# Nanobody variants against an IclR-type helix-turn-helix protein

The nanobody covers a mixed surface on an HTH iclR-type domain-containing protein from Thermococci: hydrophobic side chains on the N-terminal helix, a neighbouring lysine-bearing loop, and a short strand leading into a largely acidic tail.

Target sequence: MKNVKVLEALGDGPKTIEEIAEKTGVPAMEVRRYLLRFVEQGKVESYQKDGKLYWKLKEKDELEEEFKYV

Starting nanobody: QVQLQESGGGLVQPGGSLRLSCAASGFTFSLYAMSWVRQAPGEGREWVSYISPIFGTTYYARSVKGRFTIARDNVKNTLYLLMDSLKSDDTAVYYCARHRNYNFSFDNIDHWGQGTQVTVSS

Structure prediction before any mutation:
Amino acid sequence: MKNVKVLEALGDGPKTIEEIAEKTGVPAMEVRRYLLRFVEQGKVESYQKDGKLYWKLKEKDELEEEFKYV
Amino acid sequence: QVQLQESGGGLVQPGGSLRLSCAASGFTFSLYAMSWVRQAPGEGREWVSYISPIFGTTYYARSVKGRFTIARDNVKNTLYLLMDSLKSDDTAVYYCARHRNYNFSFDNIDHWGQGTQVTVSS
């Protein structure tokens, strides 16, 4: 599925839309649409660096043992 | 319709092993963080293990670390809990749980399975 490919493309680090499109073969306009939906779902965030817009997973590489209780 | 269906529970002797499965349907499984949560009779619910969808980051309760292994198969849309070296304290109903996002709050669990009973006889 194209949305899965777009999210998985961020698995090795932040990328621009153009980089995601190259890696996945998904057209850049569709990549942008999926990323915006992922932002709404709390799965992705964006930031600006050196005049470029990067997209990254909000998922953490490491988790602390902080949720033992409810 | 989101559905989570646990299986693989049963009666086992101390020191034994079990594999729990959770079949997921009605959503794109590979995009969601998943947990196992257990509840012993007369007690509150306890997080057992967690796995994130992309990095595969895992968390284990201290009481099960080194004995239990969480795994996911995104092709079969199935979550697993491999339980080794079982003890009587592991006796509980085990639930499969889907997280809305990546946070560990119970408020972020939006779907639960029906549970599968694990009983470790002394």

Every structure here is predicted, and every effect rests on a computed assessment of the interface rather than a measurement. Numbering is sequential along each chain, without an antibody scheme. Replacements are always in the binder, and each design is compared with the working design, the best one so far.

## CDR3 and the target's tail

Per the model, Phe104Leu probably leaves recognition of the target intact. The phenylalanine rests against target Leu63 and Phe67, while leucine reaches only Phe67, and binder Thr57 also loses Leu63. The smaller side chain seems adequate but offers no advantage, so Phe104 stays.

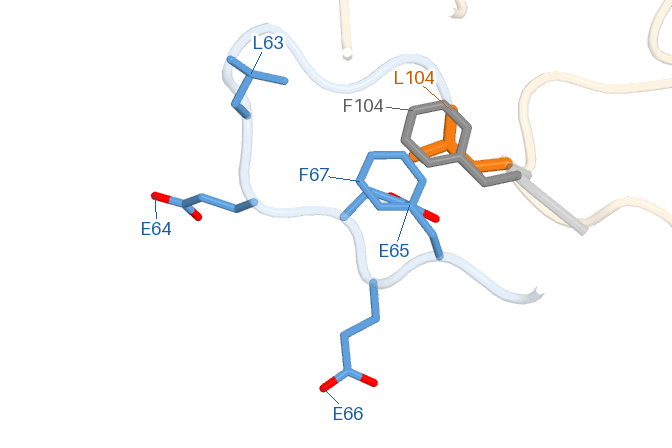
Phe104Leu beside target Leu63 and Phe67, with the old side chain gray, the new one orange and target residues blue. Only one of the repeated predictions is pictured each time, with dashes for its possible hydrogen bonds; the text goes by what most predictions agree on, which may be fewer bonds.

With Ser105Arg, interaction with the target is predicted to be disfavoured. Serine only grazes target Phe67, and the arginine variant cannot be placed reliably, so the contacts offer no explanation.

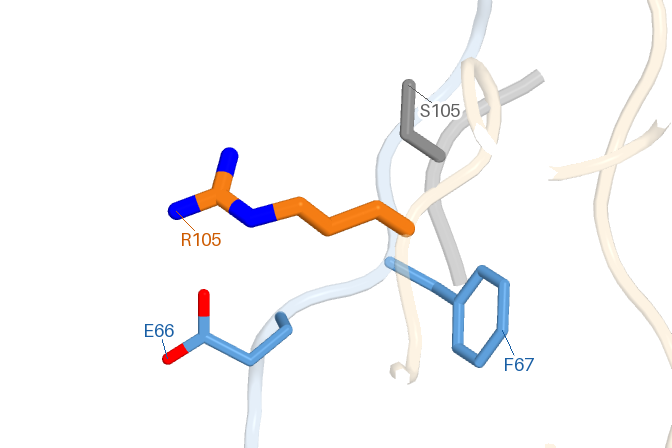
Ser105Arg near target Glu66 and Phe67.

## The loops around target Glu59

Compared with the working design, the binder carrying Phe55Lys shows a large gain in predicted affinity. In CDR2, the phenylalanine lies against target Gly11, Leu57, Glu59, Lys60 and Asp61. Lysine keeps the packing on Leu57 and Glu59 and the backbone hydrogen bond to Glu59, and adds a salt bridge with Asp61.

Nearby, binder Ile54 gains target Glu8, while binder Leu31 and Thr57 give up some contacts. A positive charge probably suits this acidic stretch better than a neutral ring. Lys55 enters the working design.

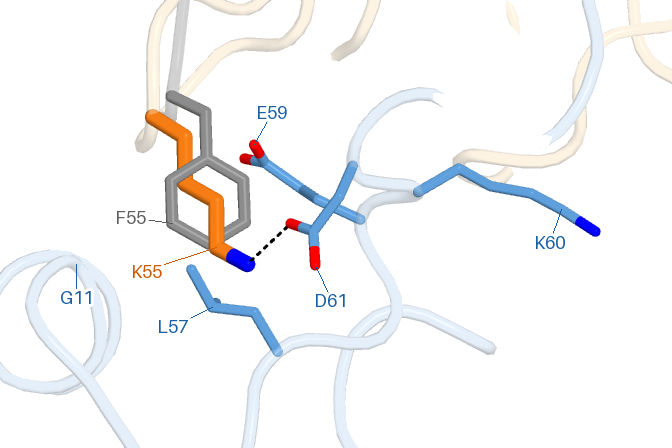
Phe55Lys among target Gly11, Leu57, Glu59 and Asp61.

Predicted binding with Tyr102His worsens sharply. This CDR3 tyrosine sits against target Lys43, Lys58 and Glu59, whereas the histidine variant has no dependable bound arrangement. A smaller, more polar ring may cover the hydrocarbon parts of those side chains poorly.

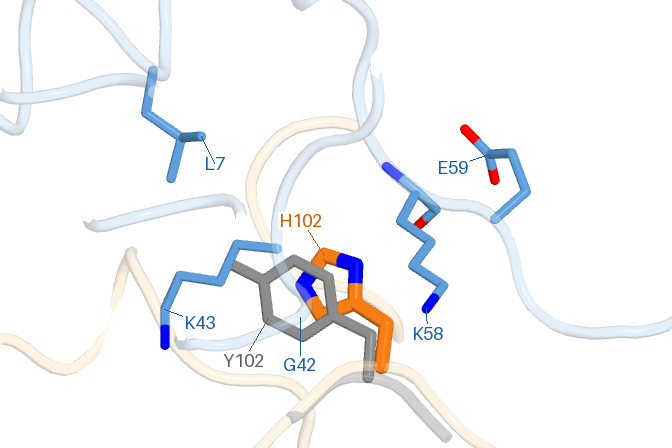
Tyr102His with target Lys43, Lys58 and Glu59.

For Tyr32Arg, Tyr102Arg and Phe106Arg together, the computed binding verdict is much worse. Beforehand, binder Tyr32 only brushes target Lys43 and binder Phe106 has no consistent partner; afterwards, the complex is uncertain. Losing the ring at 102 is a plausible cause, but the three effects cannot be separated.

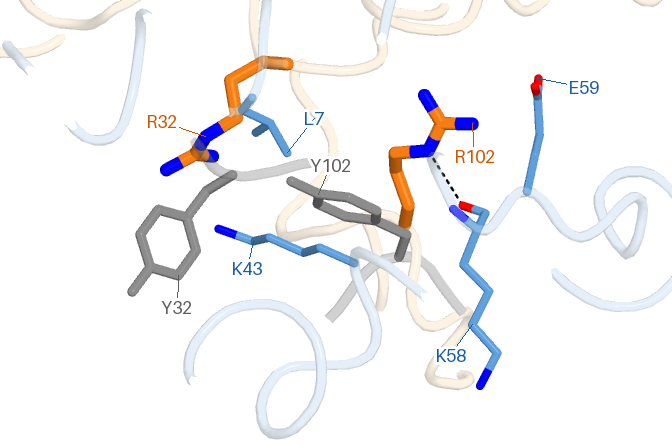
Tyr102Arg and Tyr32Arg near target Leu7, Lys43, Lys58 and Glu59.

## CDR2 at the N-terminal helix

According to the model, Ile54His probably impairs recognition severely. Isoleucine nestles against target Leu7, Glu8, Leu57 and Glu59, with its backbone hydrogen bonded to Glu59. No reliable placement emerges for histidine, whose flat, polar ring may fit badly against the two leucines.

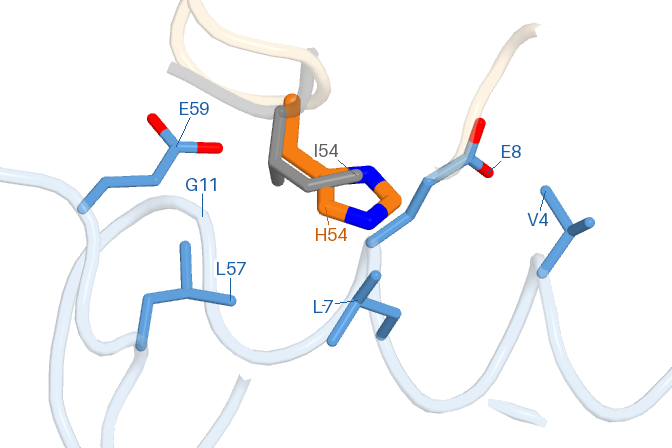
Ile54His, overlaid on the earlier design's pose, with target Leu7, Glu8, Leu57 and Glu59.

Under the combination of Ser35His, Ile54Val and Tyr59Leu, interaction is expected to be strongly disfavoured. Binder Ser35 has no stable target contact, valine shortens the well-packed Ile54, and leucine lacks the hydroxyl with which binder Tyr59 can bond to the backbone of target Glu62. The new contacts are unresolved, and no single replacement can be blamed.

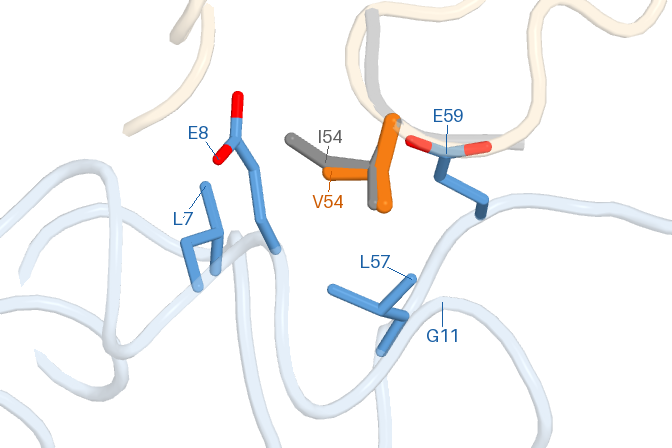
Ile54Val, overlaid on the earlier design's pose, with target Leu7, Glu8 and Leu57.

## Along the acidic tail

Relative to the working design, Ser105Phe brings a large loss of predicted affinity. Serine skims target Phe67, Lys68 and Val70, and the variant has no trustworthy pose. Since arginine also fares poorly here, the loop may need a small residue at this position.

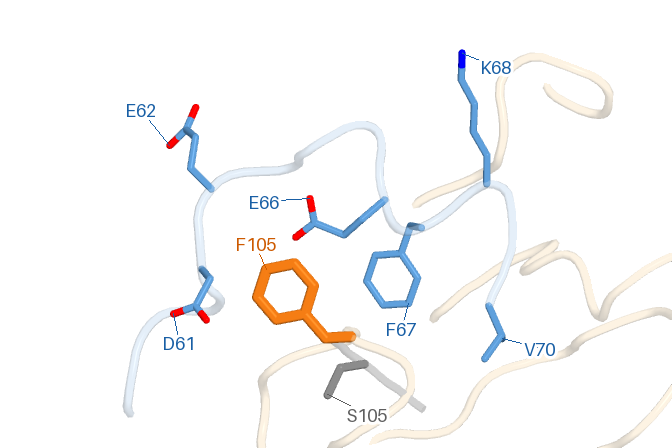
Ser105Phe near target Glu66, Phe67, Lys68 and Val70.

Modelled binding with Tyr59Trp improves. The tyrosine's hydrogen bond to the backbone of target Glu62 gives way to tryptophan packing against target Leu63. Binder Tyr50, Thr57 and Tyr102 gain contact with target Leu63, Glu62 and Leu7 respectively, while binder Trp47 leaves target Phe67. The broader ring probably helps bury Leu63, a hydrophobic spot among acidic residues. Trp59 is carried forward.

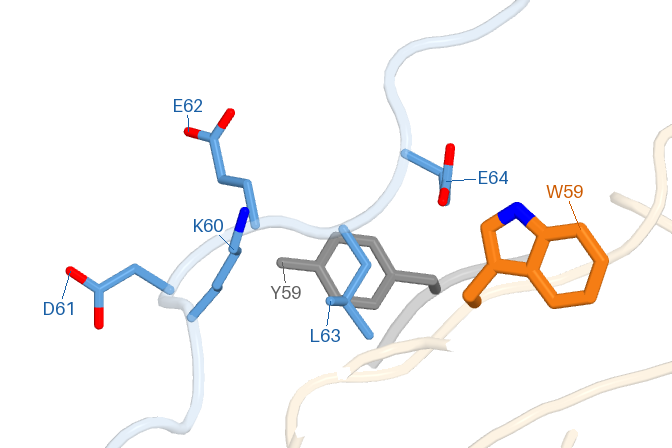
Tyr59Trp beside target Glu62 and Leu63.

## The strand and its neighbouring loops

The predicted binding verdict for Ser52Thr, Lys55Arg and Tyr102Phe together is an improvement. Threonine preserves the serine's hydrogen bond and packing with target Glu59. Arginine retains the salt bridge to target Asp61 and hydrogen bonds to the backbone of target Gly11, where lysine reaches that of Glu59. Phenylalanine keeps the tyrosine's contacts, and binder Leu31 gains target Phe38. This comparison alone cannot apportion the credit, and all three join the working design.

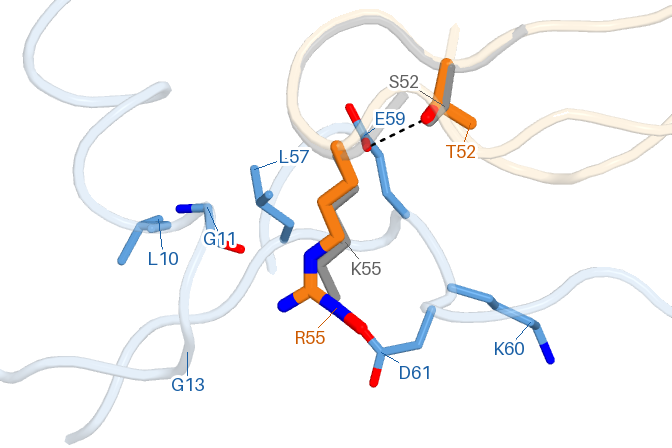
Lys55Arg and Ser52Thr with target Gly11, Leu57, Glu59 and Asp61.

Per the model, Thr57Ala probably impairs recognition greatly. Threonine hydrogen bonds to the backbone of target Lys60 and leans on Glu62 and Leu63; alanine keeps only Leu63. The hydroxyl and the extra bulk likely help hold this target loop against CDR2.

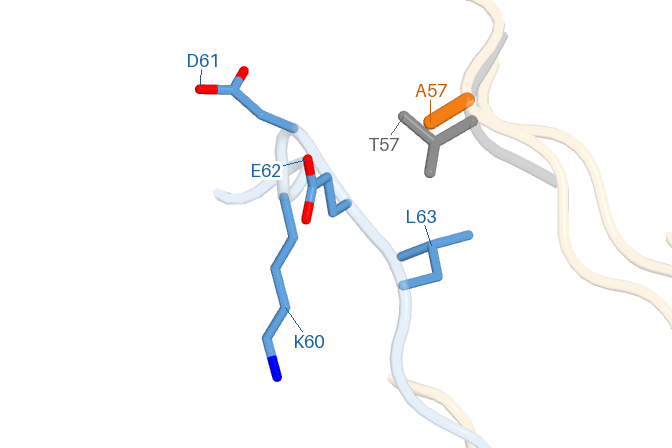
Thr57Ala beside target Lys60, Glu62 and Leu63.

With the reversal Phe102Tyr, interaction is predicted to be disfavoured. Both rings touch target Leu7, Lys43, Lys58 and Glu59, and both residues make a main-chain hydrogen bond with target Gly42, so the contacts do not explain the difference. The hydroxyl may be costly to bury. This design does suggest that Phe102 contributes to the earlier combined gain.

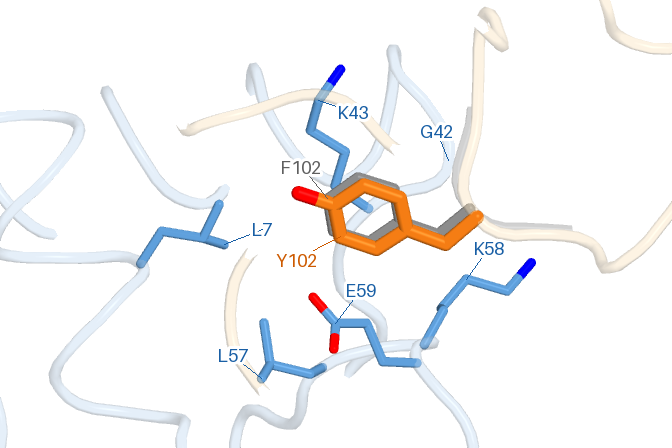
Phe102Tyr among target Leu7, Gly42, Lys43, Lys58 and Glu59.

Against the working design, the binder carrying Arg55Lys shows essentially no change in predicted affinity. Lysine trades the bond to the backbone of target Gly11 for one to that of Glu59, and still pairs with Asp61. The shared positive charge appears to matter more than the backbone partner. Arg55 stays.

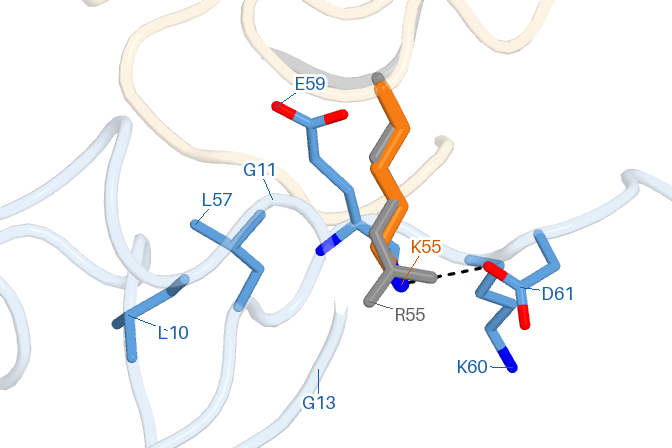
Arg55Lys with target Gly11, Glu59 and Asp61.

## The helical face and the turn at target Gly42

Computed binding with Asn101Glu worsens. Either residue lies against target Gly42; elsewhere, binder Arg100 gains a backbone hydrogen bond to target Lys43, and binder Pro53 loses target Glu59. The new charge or length may shift the loops, though the local contacts reveal no clear cause.

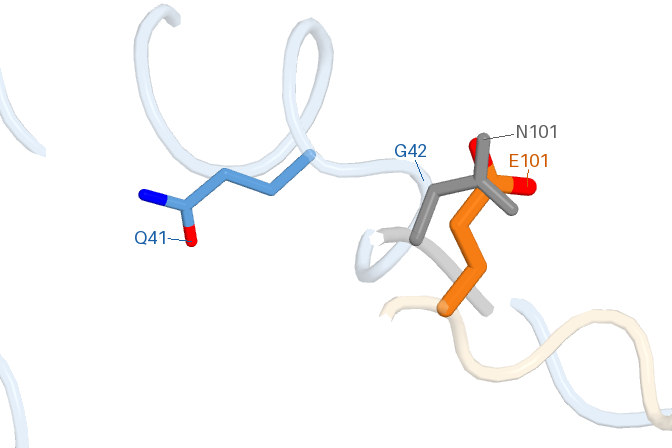
Asn101Glu beside target Gln41 and Gly42.

For Leu31Gln in CDR1, the modelled binding verdict is much worse. Glutamine still meets target Val4, Leu7 and Phe38 and even adds a backbone hydrogen bond to Lys43, but binder Phe102 loses target Leu7. The added bond probably cannot repay the cost of placing a polar amide on this hydrophobic patch.

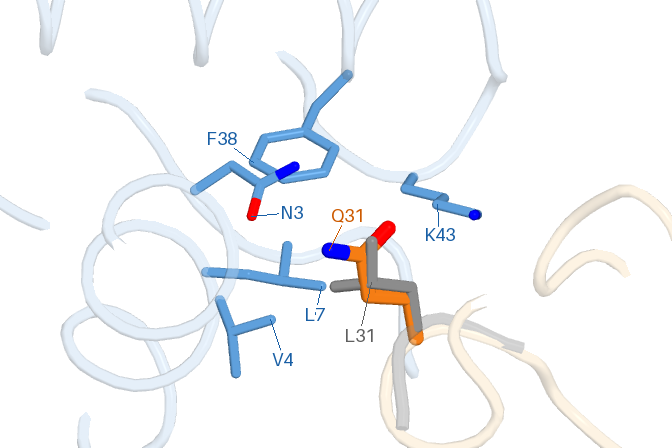
Leu31Gln against target Val4, Leu7, Phe38 and Lys43.

## Either side of target Glu59

The model indicates that Arg55Leu probably impairs recognition severely. Leucine cannot reproduce arginine's salt bridge to target Asp61 or its hydrogen bond to Gly11, and no convincing complex results. As with phenylalanine here, hydrophobic packing alone seems insufficient.

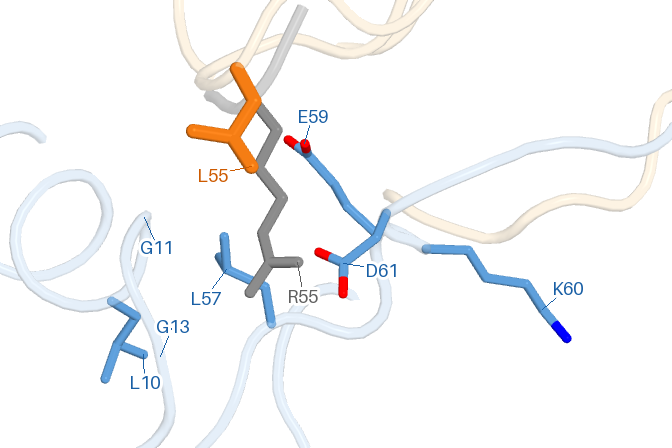
Arg55Leu, overlaid on the earlier design's pose, with target Gly11, Leu57, Glu59 and Asp61.

Under the Phe102Glu variant, interaction is expected to be strongly disfavoured. The ring that spans target Leu7, Lys43, Lys58 and Glu59 is gone, and the binder's position becomes uncertain. Although the lysines could attract a carboxylate, the site apparently acts as a nonpolar surface, and Glu59 may repel the new charge.

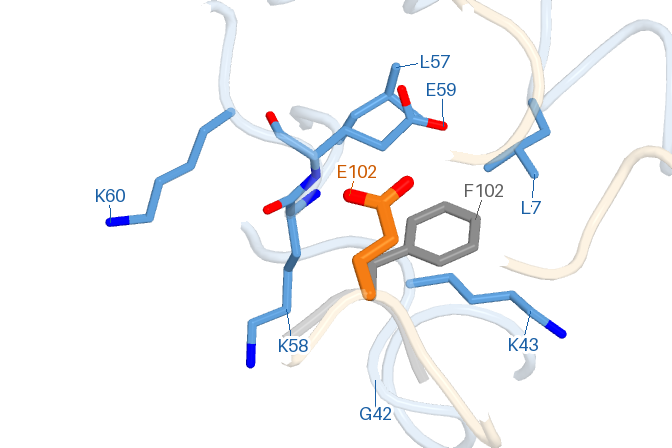
Phe102Glu, overlaid on the earlier design's pose, with target Leu7, Lys43, Lys58 and Glu59.

Compared with the working design, the binder carrying Pro53Leu, Phe102Tyr and Ile109Val shows a large loss of predicted affinity. Binder Pro53 rests on target Glu59, binder Ile109 has no regular target contact, and the variant cannot be placed with confidence. Phe102Tyr alone costs less, so the other replacements probably contribute, perhaps because proline helps shape CDR2.

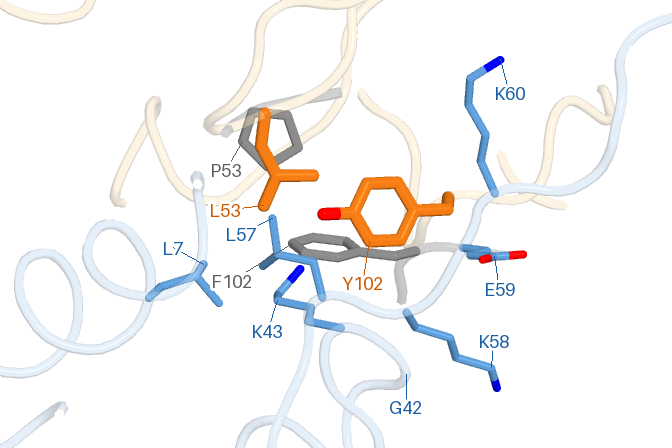
Phe102Tyr and Pro53Leu near target Leu7, Lys43, Lys58 and Glu59.

## The whole interface

The best design overall carries Ser52Thr, Phe55Arg, Tyr59Trp and Tyr102Phe, and is predicted to bind far better than the starting nanobody.

Final sequence: QVQLQESGGGLVQPGGSLRLSCAASGFTFSLYAMSWVRQAPGEGREWVSYITPIRGTTWYARSVKGRFTIARDNVKNTLYLLMDSLKSDDTAVYYCARHRNFNFSFDNIDHWGQGTQVTVSS

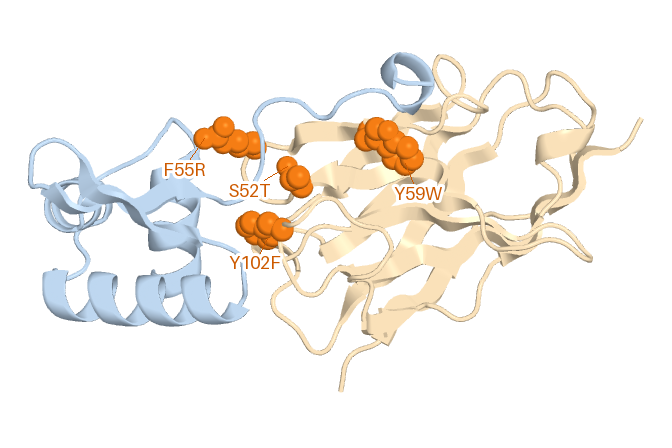
The final complex, with the target pale blue, the binder pale orange and side chains that differ from the start as orange spheres.

The predictions favour nonpolar side chains around target Leu7: leucine at binder position 31, isoleucine at 54, and phenylalanine ahead of tyrosine at 102. Along the acidic loop, they favour arginine or lysine at binder position 55 to pair with target Asp61, threonine at 57 to bond with the target backbone, and tryptophan at 59 to cover target Leu63. Binder Thr52 and Pro53 support the contact with target Glu59, though neither position is varied alone, and position 104 accepts phenylalanine or leucine.

The predictions argue against strongly polar or charged replacements at binder positions 31, 54 and 102, hydrophobic residues at 55, alanine at 57, glutamate at 101 and bulky side chains at 105.